A phenylalanine, the only aromatic residue at the site, sits among glutamates, arginines and aliphatic side chains on the helices of our target, an HPt domain-containing protein from Rhodovulum. The binder is an antibody Fv.

Target sequence: MFVDLGEARAEGLIEMSVGRIEELLARLAIAAEDGRPETCAGLAREIRAVSDMIGLLSLSWAARGVERAALSRDPVALAATRDRLRRMALRSFRLTEELRHRSG

Starting design: VH: QVQLVQSGAEVKKPGSSVKVSCKASGYSIEYMSISWVRQAPGQGLEYLGYIRALIGKTNYNEKFKGRVTITADKSTSTAYMELSSLRSEDTAVYYCARIRYTEGGGVYVDVWGQGTMVTVSS VL: DVVMTQSPLSLPVTLGQPASISCRSSQSFDPSNGYGSLNWFQQRPGQSPRRLIYKVSNRDSGVPDRFSGSGSGTDFTLKISRVEAEDVGVYYCMQFWRYVETFGQGTKLEIK

Computed backbone of the complex, before any changes:
């Protein structure tokens, strides 16, 4: 994806996709707090899809964990996988910013 | 459901600084992108910068680079914009606003704060 | 640097008649470029801006269907099919491009 587009297009796609994932994470937190596991699973699927599109594979895997935990209706697993997803999002987003700033 | 509530009006002397707060409710600021925009009397809207609260990434309008600092405090669900070395030309209403990102690459602003009047005079 | 140019800057309209506001961008923001989409805001006197249209043509909640947005590439249009008294105000287009929000100059709509 990144190498198949111009630098300006690729930077814009990554920024928009990261912003979208952040919004989905916010909605996921609310759905989990409200006890809505089907909504959590759907939101995790969206996070996975956007992550795959821009090559954030570790984040995609973490989102799959949340989806499975939500569908199993295991609130302990859901909390644990959501925490892992949040940590992976922080790492992934920081890495994308570091690579962008290095110009090289 | 989401509201952005800003701090009250301020009167400042030239050369001082102002820090405007923007408290978010109904939604965790942790995952928000918050932009700051101002409007001088009788003029249009002018972008100052934004913050993505999760990682603390900021971007500033080049016109204000070096004078503007945007931060977010996740524990109080509040974003801040500080403008230093104030001049009379900085007299304006300052707004915070939420940036949204949609599937398909759309970016838009959906919620505005009520505005904070900052007057810079001797 | 992106420049958003609105026309007209002043738009006197007879009540009940249509109105059209143009917004031209110096930079294309075709969705394939991965950068934002065009927004339209209404600002009534003494008030904060209010979103009317996002993603070129999507009306915000509570916006009457007499407002419509269209366009692509560099040329975008806001139309009001039948102007009402409450439509008086300043209309802004806005585009998010390379991490910067860029606004048009505004179009002041007035009832003549």
């Amino acid at each position: 994806m990144f190498v198949d587009l111009g630098e300006a297009r690729a930077e814009g796609l990554i920024e928009m996709s990261v912003g979208r994932i952040e919004e989905l994470l916010a909605r996921l937190a609310i759905a989990a707090e409200d006890g809505r596991p089907e909504t959590c699973a759907g939101l995790a699927r969206e996070i996975r899809a956007v992550s795959d599109m821009i090559g954030l594979l570790s984040l995609s895997w973490a989102a799959r964990g949340v989806e499975r935990a939500a569908l199993s209706r295991d609130p302990v697993a859901l909390a644990a996988t959501r925490d892992r997803l949040r940590r992976m999002a922080l790492r992934s987003f920081r890495l994308t910013e570091e690579l962008r700033h290095r110009s090289g | 459901q989401v509201q952005l509530v800003q701090s009250g009006a301020e009167v400042k002397k030239p050369g001082s600084s102002v820090k405007v707060s923007c408290k978010a409710s109904g939604y965790s600021i942790e995952y928000m992108s918050i932009s700051w925009v101002r409007q001088a009397p009788g003029q249009g809207l002018e972008y100052l910068g934004y913050i993505r609260a999760l990682i603390g990434k900021t971007n500033y309008n080049e016109k204000f680079k070096g004078r503007v600092t945007i931060t977010a405090d996740k524990s109080t669900s509040t974003a801040y914009m500080e403008l230093s070395s104030l001049r009379s030309e900085d007299t304006a209403v300052y707004y915070c606003a939420r940036i949204r990102y949609t599937e398909g690459g759309g970016v838009y602003v959906d919620v505005w704060g009520q505005g904070t009047m900052v007057t810079v005079s001797s | 640097d992106v420049v958003m140019t609105q026309s007209p800057l002043s738009l006197p309209v007879t009540l009940g008649q249509p109105a059209s506001i143009s917004c031209r961008s110096s930079q294309s923001f075709d969705p394939s470029n991965g950068y934002g989409s065009l927004n339209w805001f209404q600002q009534r006197p003494g008030q904060s801006p209010r979103r009317l249209i996002y993603k070129v043509s999507n009306r915000d909640s509570g916006v009457p269907d007499r407002f419509s947005g269209s366009g692509s590439g560099t040329d975008f249009t806001l139309k009001i099919s039948r102007v009402e008294a409450e439509d008086v105000g300043v209309y802004y287009c806005m585009q998010f491009w390379r991490y910067v929000e860029t606004f048009g100059q505004g179009t002041k709509l007035e009832i003549k």

All structures and outcomes here are computed predictions rather than measurements, and real binding may differ. Binder residues are marked VH or VL, and unmarked residues belong to the target. Numbering runs sequentially along each chain and follows no antibody scheme.

At the start, CDR-H2 sets hydrophobic side chains against that phenylalanine, Phe93, and positive charges against Glu15, Glu22 and Glu97. CDR-H3 covers the stretch from Met16 to Glu23, CDR-H1 lies around Ala26, and VL reaches Ala8, Gly12 and Glu15.

Trial 1. Note that VH Tyr101→Leu, in CDR-H3, is expected to weaken the complex greatly. The tyrosine lies across Met16, Gly19, Arg20 and Glu23, with a backbone hydrogen bond to Glu23. Leucine keeps only Gly19, and CDR-H2 loses contacts as well. A glycine leaves a flat patch on a helix, which a broad ring probably covers better than a branched chain. We keep the starting design.

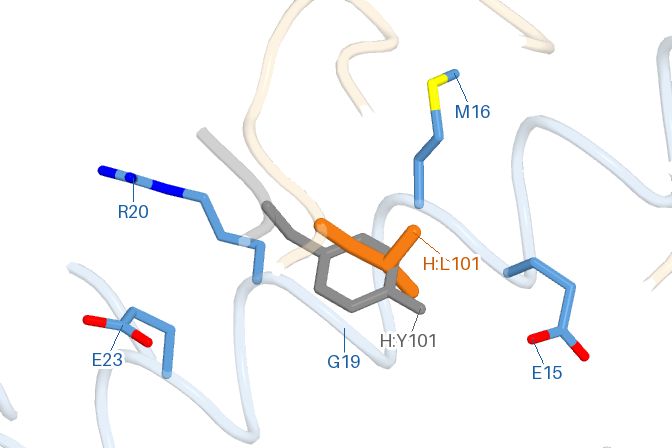
VH Tyr101→Leu near Met16, Gly19, Arg20 and Glu23, with the old side chain gray, the new one orange and target residues blue. These views use one predicted model apiece and draw its polar contacts as dashes; the description keeps to bonds found in a majority of the models.

Trial 2. After VL Ser32→Pro + VL Tyr35→Asn, in CDR-L1, the modelled complex stays about as strong as before. Proline grazes Arg9 just as serine does. Asparagine gives up the tyrosine's contacts with Ala8 and Gly12, including a hydrogen bond to the Ala8 backbone, and VH Arg52 loses its salt bridge to Glu97. These interactions seem dispensable here, but neither mutation is kept.

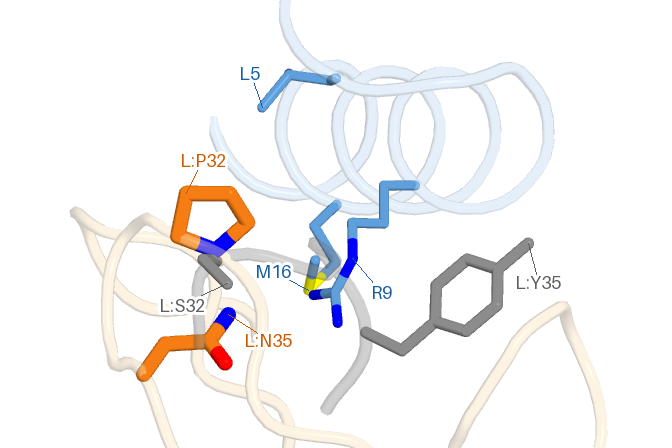
VL Ser32→Pro + VL Tyr35→Asn near Leu5, Arg9 and Met16, with the old binder overlaid on the new pose.

Trial 3. The way I read the prediction, VH Leu54→Tyr is a loss for binding. This CDR-H2 leucine nestles against Glu22, Leu90 and Phe93. Tyrosine retains them, adds Ala89 and forms a hydrogen bond to the Arg86 backbone. More contacts need not mean a better design: a hydroxyl sheds water on entering a hydrophobic patch, and the new bond may not repay that cost.

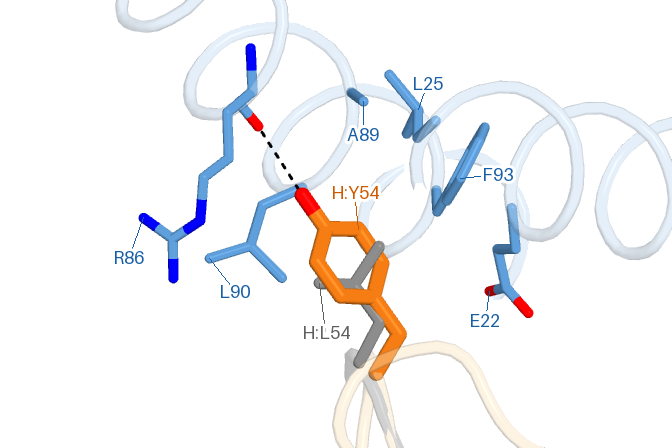
VH Leu54→Tyr among Glu22, Arg86, Ala89, Leu90 and Phe93.

Trial 4. If you make VH Arg100→Phe + VL Tyr35→Asn, predicted binding goes down. Phenylalanine in CDR-H3 still touches Glu23 but cannot replace the arginine's salt bridge to it. Asparagine again lets go of Ala8 and Gly12, and VH Tyr50 loses its hydrogen bond to Glu15. Since the asparagine is tolerated in trial 2, I suspect the lost charge pair, though this trial does not isolate it.

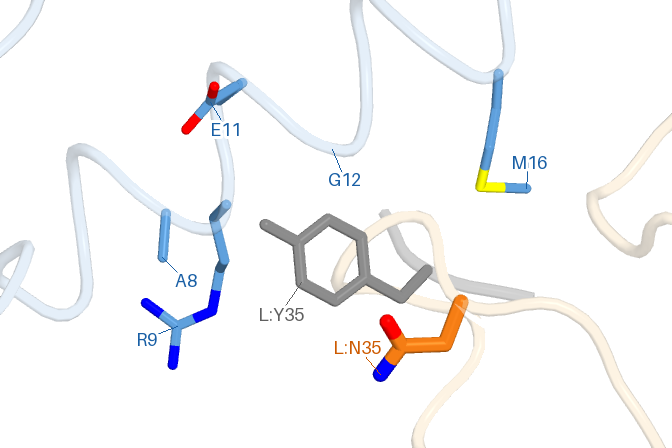
VL Tyr35→Asn near Ala8, Glu11, Gly12 and Met16.

Trial 5. The bottom line on VH Ser33→Gly is poorer predicted binding. This CDR-H1 serine only brushes Glu22. Glycine makes no lasting contact, and VH Leu54 also loses touch with Glu22. Such small changes hardly explain the result, although glycine's flexibility might unsettle the loop.

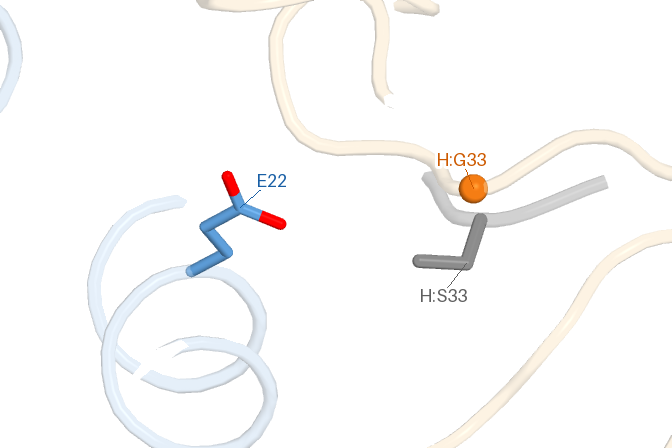
VH Ser33→Gly beside Glu22.

Trial 6. With VH Leu54→Ile, the binder is predicted to hold the target less tightly. Isoleucine meets the same Glu22, Leu90 and Phe93, while the hydrogen bond from VH Tyr50 to Glu15 disappears. The local contacts give no explanation, but branching closer to the backbone could shift how the loop sits.

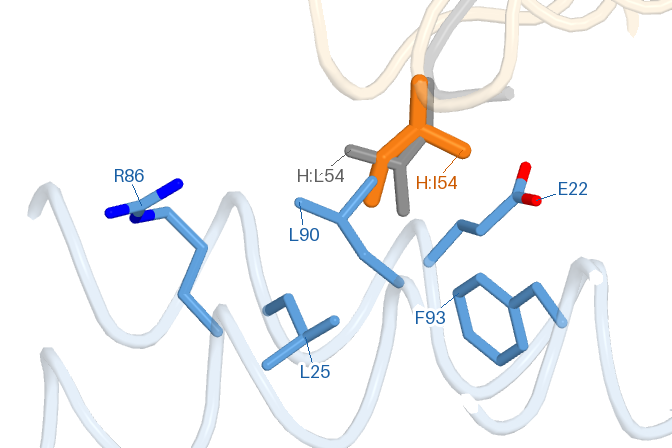
VH Leu54→Ile among Glu22, Leu25, Leu90 and Phe93.

Trial 7. Note that VH Arg52→Lys, in CDR-H2, is expected to leave the strength of the complex about unchanged. Arginine rests on Val18 and bridges to both Glu22 and Glu97, whereas lysine keeps only the Glu22 salt bridge. VH Tyr50 also parts from Glu15, and VH Leu54 from Glu22. A positive charge beside Glu22 may be enough at this position. The starting design remains the best design so far.

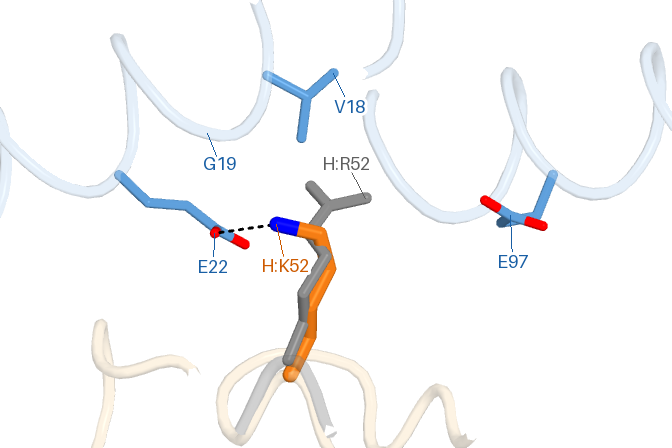
VH Arg52→Lys near Val18, Glu22 and Glu97.

Trial 8. Owing to VL Tyr99→Phe, in CDR-L3, the modelled complex strengthens. The ring stays against Glu15 and exchanges the target's Arg100 for Met16. Elsewhere, VH Lys57 settles against Glu15 and VL Arg98 reaches Ala8. Without its hydroxyl, the ring plausibly sits more comfortably beside the nonpolar methionine. This mutation is carried forward.

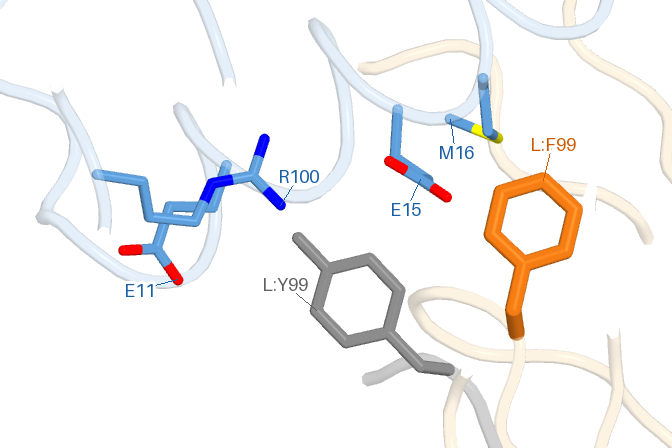
VL Tyr99→Phe near the target's Glu11, Glu15, Met16 and Arg100.

Trial 9. As I read the prediction, VH Glu103→Ser is a non-event for binding. In the best design so far, this CDR-H3 glutamate forms a salt bridge with Arg20. Serine merely skims that arginine, while VH Tyr101 gains contact with Glu23. The glutamate lies near the like-charged Glu46 in the starting model, so attraction and repulsion may roughly cancel. The design goes on unchanged.

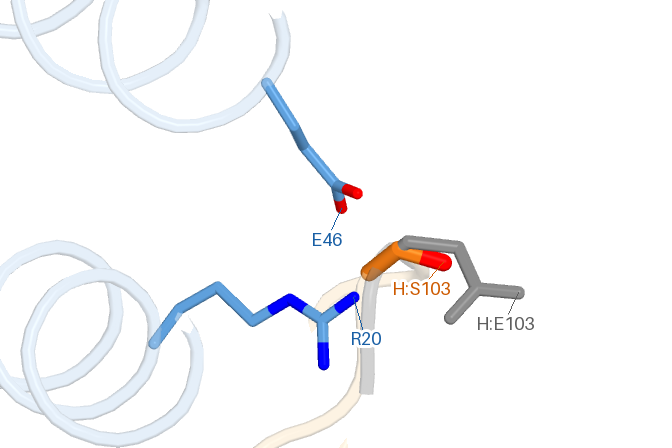
VH Glu103→Ser near Arg20 and Glu46.

Trial 10. If you make VH Leu54→Tyr + VH Arg100→Lys, predicted binding falls steeply. Tyrosine again adds Ala89 and the bond to the Arg86 backbone. Lysine, though positive, scarcely reaches Glu23, so the salt bridge goes, as does a backbone hydrogen bond between VH Tyr101 and Arg20. The tyrosine alone costs less in trial 3, which suggests that the shorter lysine adds to the damage, although the two trials start from different designs.

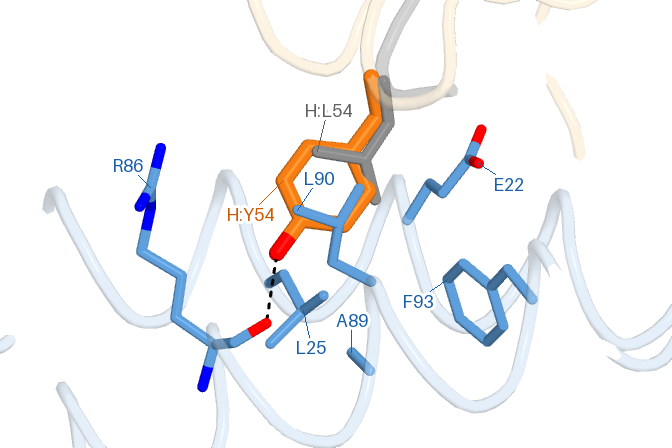
VH Leu54→Tyr with Glu22, Arg86, Ala89, Leu90 and Phe93.

Trial 11. The bottom line on VH Leu54→Phe + VH Glu103→Ser is improved predicted binding. Phenylalanine keeps Glu22, Leu90 and Phe93 and extends to Arg86 and Ala89. Serine gives up the Arg20 salt bridge, and VL Tyr35 slips off Gly12. Because the serine alone is neutral in trial 9, the gain probably comes from the ring, which fills more of the patch without bringing in a polar group. Both mutations join VL Tyr99→Phe in the best design so far.

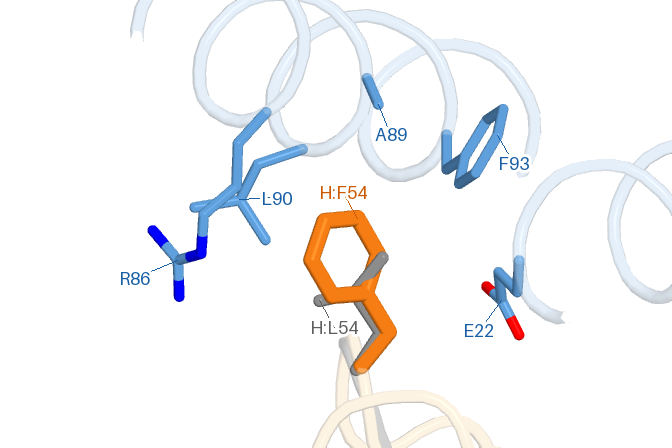
VH Leu54→Phe among Glu22, Arg86, Ala89, Leu90 and Phe93.

Trial 12. With VH Phe54→Tyr + VL Arg98→Gly, the modelled binder appears to bind less tightly. Tyrosine reaches Leu25 and trades close packing against Arg86 for a hydrogen bond to its backbone, while VH Arg52 loses its bridge to Glu97. Glycine in CDR-L3 removes only a glancing contact with Ala8. This pair alone cannot tell us how the loss is shared, and neither mutation is kept.

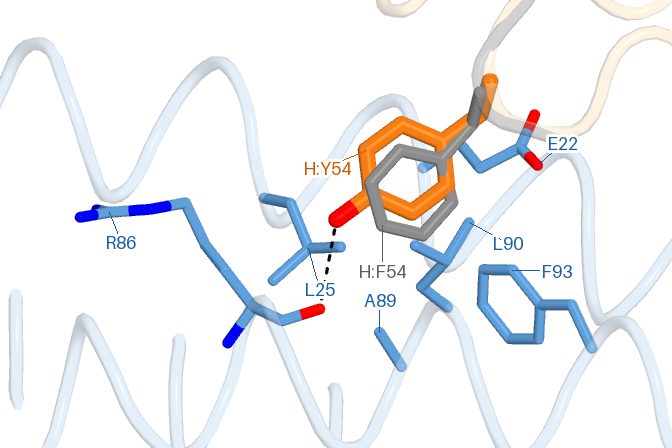
VH Phe54→Tyr among Glu22, Leu25, Arg86, Leu90 and Phe93.

Trial 13. Note that VL Ser32→Pro is expected to leave the complex about as stable as it is. Serine has no steady partner on the target here, and proline only grazes Arg9. CDR-L1 seems to accept the stiffer backbone without profiting from it, so serine stays.

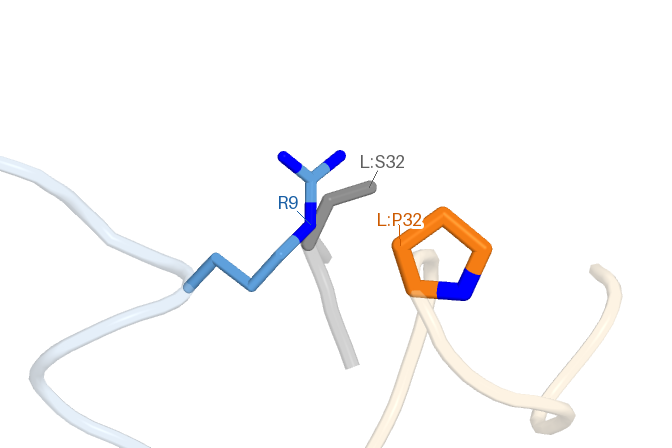
VL Ser32→Pro near Arg9, with the old binder overlaid on the new pose.

Trial 14. After VH Thr102→Ser, in CDR-H3, the modelled complex holds about as well as before. Either residue makes only passing contact with Arg20, so the threonine's methyl group probably does little. VL Tyr35 regains Gly12 and its hydrogen bond to the Ala8 backbone, with no evident benefit. Threonine stays.

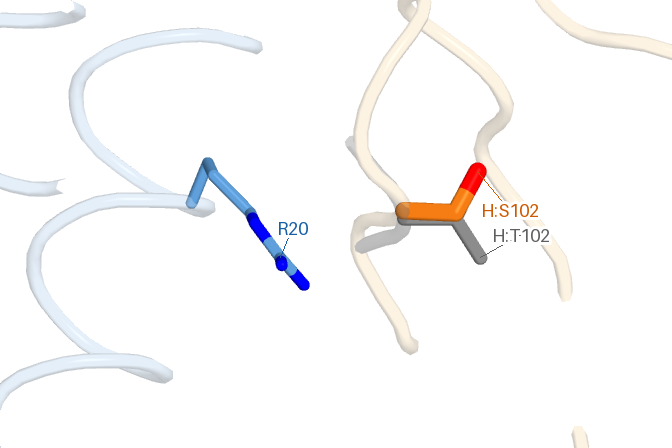
VH Thr102→Ser beside Arg20.

Trial 15. The way I see the prediction, VH Tyr31→Trp is a loss for binding. The CDR-H1 tyrosine lies against Glu22, Leu25 and Ala26, and tryptophan keeps these while adding Arg86. VL Trp97 also gains Ala8. The contacts do not account for the loss, though the larger ring may fit awkwardly.

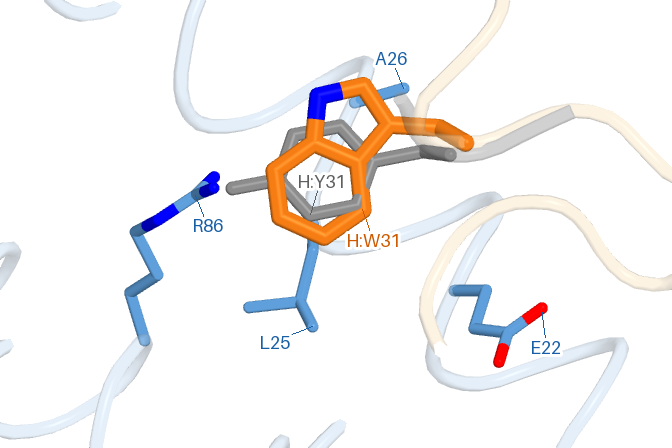
VH Tyr31→Trp near Glu22, Leu25, Ala26 and Arg86.

Trial 16. If you make VL Ser32→Glu, predicted binding stays put. You might expect a glutamate to pair with Arg9, but like serine it finds no lasting partner and presumably remains in water. VL Tyr35 recovers its contact with Gly12. The mutation is not kept.

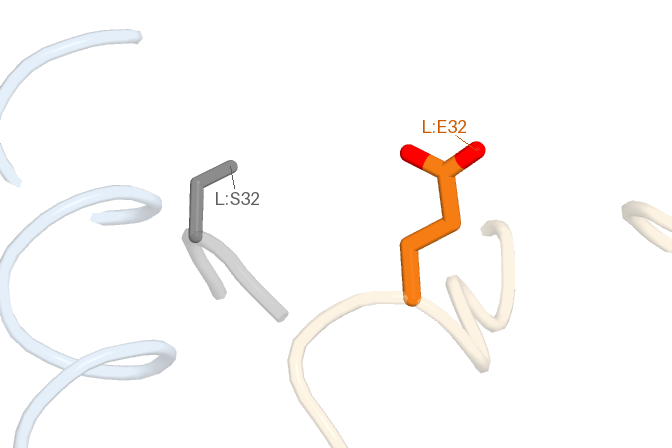
VL Ser32→Glu, with the old binder overlaid on the new pose and no target residue close enough to draw.

Trial 17. The bottom line on VL Ser32→Tyr is that predicted binding is essentially unaffected. Unlike serine, the ring does lean on Arg9, while Met16 gains a contact from VL Phe99 and loses one from VH Tyr101. An extra contact at the rim seems to be worth little, and serine again stays.

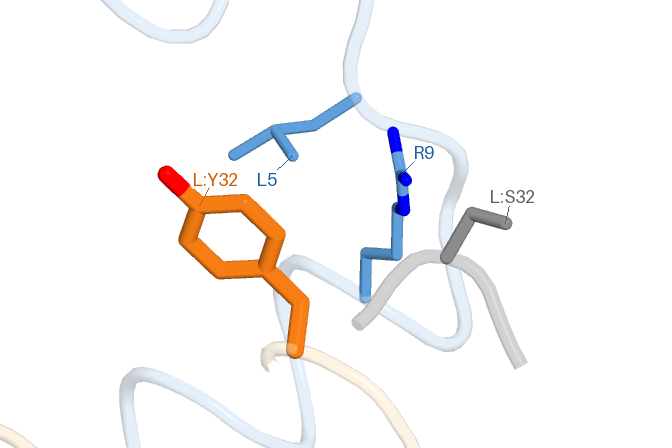
VL Ser32→Tyr near Leu5 and Arg9, with the old binder overlaid on the new pose.

Trial 18. With VH Phe54→Tyr alone, the binder is predicted to bind less tightly. As in trial 12, tyrosine reaches Leu25 and bonds to the Arg86 backbone, while VH Arg52 leans onto Glu22 and loses Glu97. The only chemical difference is a hydroxyl, which supports the inference that a polar tip is costly to bury here or nudges the loop out of place.

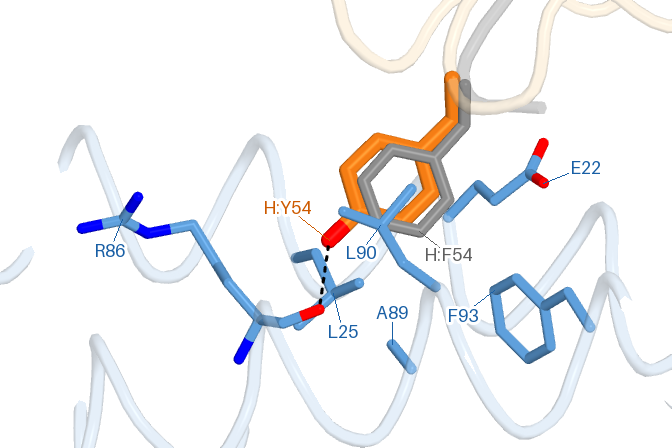
VH Phe54→Tyr with Leu25, Arg86, Ala89, Leu90 and Phe93.

The best design overall comes from trial 11 and carries VH Leu54→Phe + VH Glu103→Ser + VL Tyr99→Phe. It is predicted to bind better than the starting design, and its interface is modelled with confidence.

Final design: VH: QVQLVQSGAEVKKPGSSVKVSCKASGYSIEYMSISWVRQAPGQGLEYLGYIRAFIGKTNYNEKFKGRVTITADKSTSTAYMELSSLRSEDTAVYYCARIRYTSGGGVYVDVWGQGTMVTVSS VL: DVVMTQSPLSLPVTLGQPASISCRSSQSFDPSNGYGSLNWFQQRPGQSPRRLIYKVSNRDSGVPDRFSGSGSGTDFTLKISRVEAEDVGVYYCMQFWRFVETFGQGTKLEIK

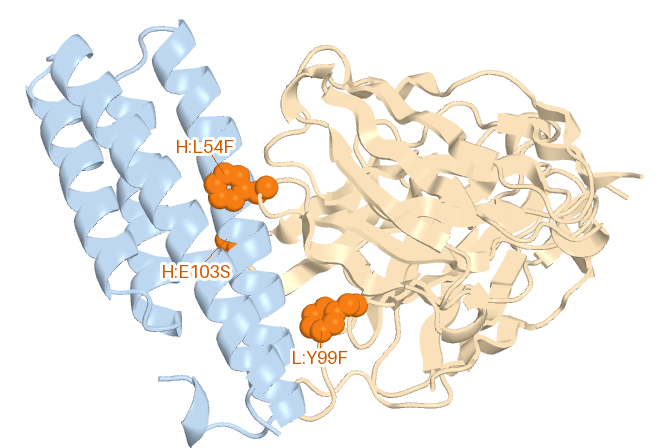
The whole final complex, with the target pale blue, the binder pale orange and the side chains that differ from the start as orange spheres.

What does this target want from a binder? The predictions favor well-fitted aromatic rings: phenylalanine at VH position 54 against Ala89, Leu90 and Phe93, tyrosine at VH position 101 across Met16, Gly19 and Arg20, and phenylalanine at VL position 99 beside Glu15. Around these, the favored design sets positive charges against the glutamates. Arginine appears preferable at VH position 100, facing Glu23, while either arginine or lysine serves at VH position 52, facing Glu22. VH Lys57 bridges to Glu15 and Glu97, and VH Glu30 to Arg86, but neither is tested.

The predictions argue against tyrosine or isoleucine at VH position 54, leucine at VH position 101, tryptophan at VH position 31 and glycine at VH position 33. They are largely indifferent to the substitutions tried at VL position 32 and VH positions 102 and 103. Overall, they favor matching shape and polarity in the core of the site over adding contacts at its rim.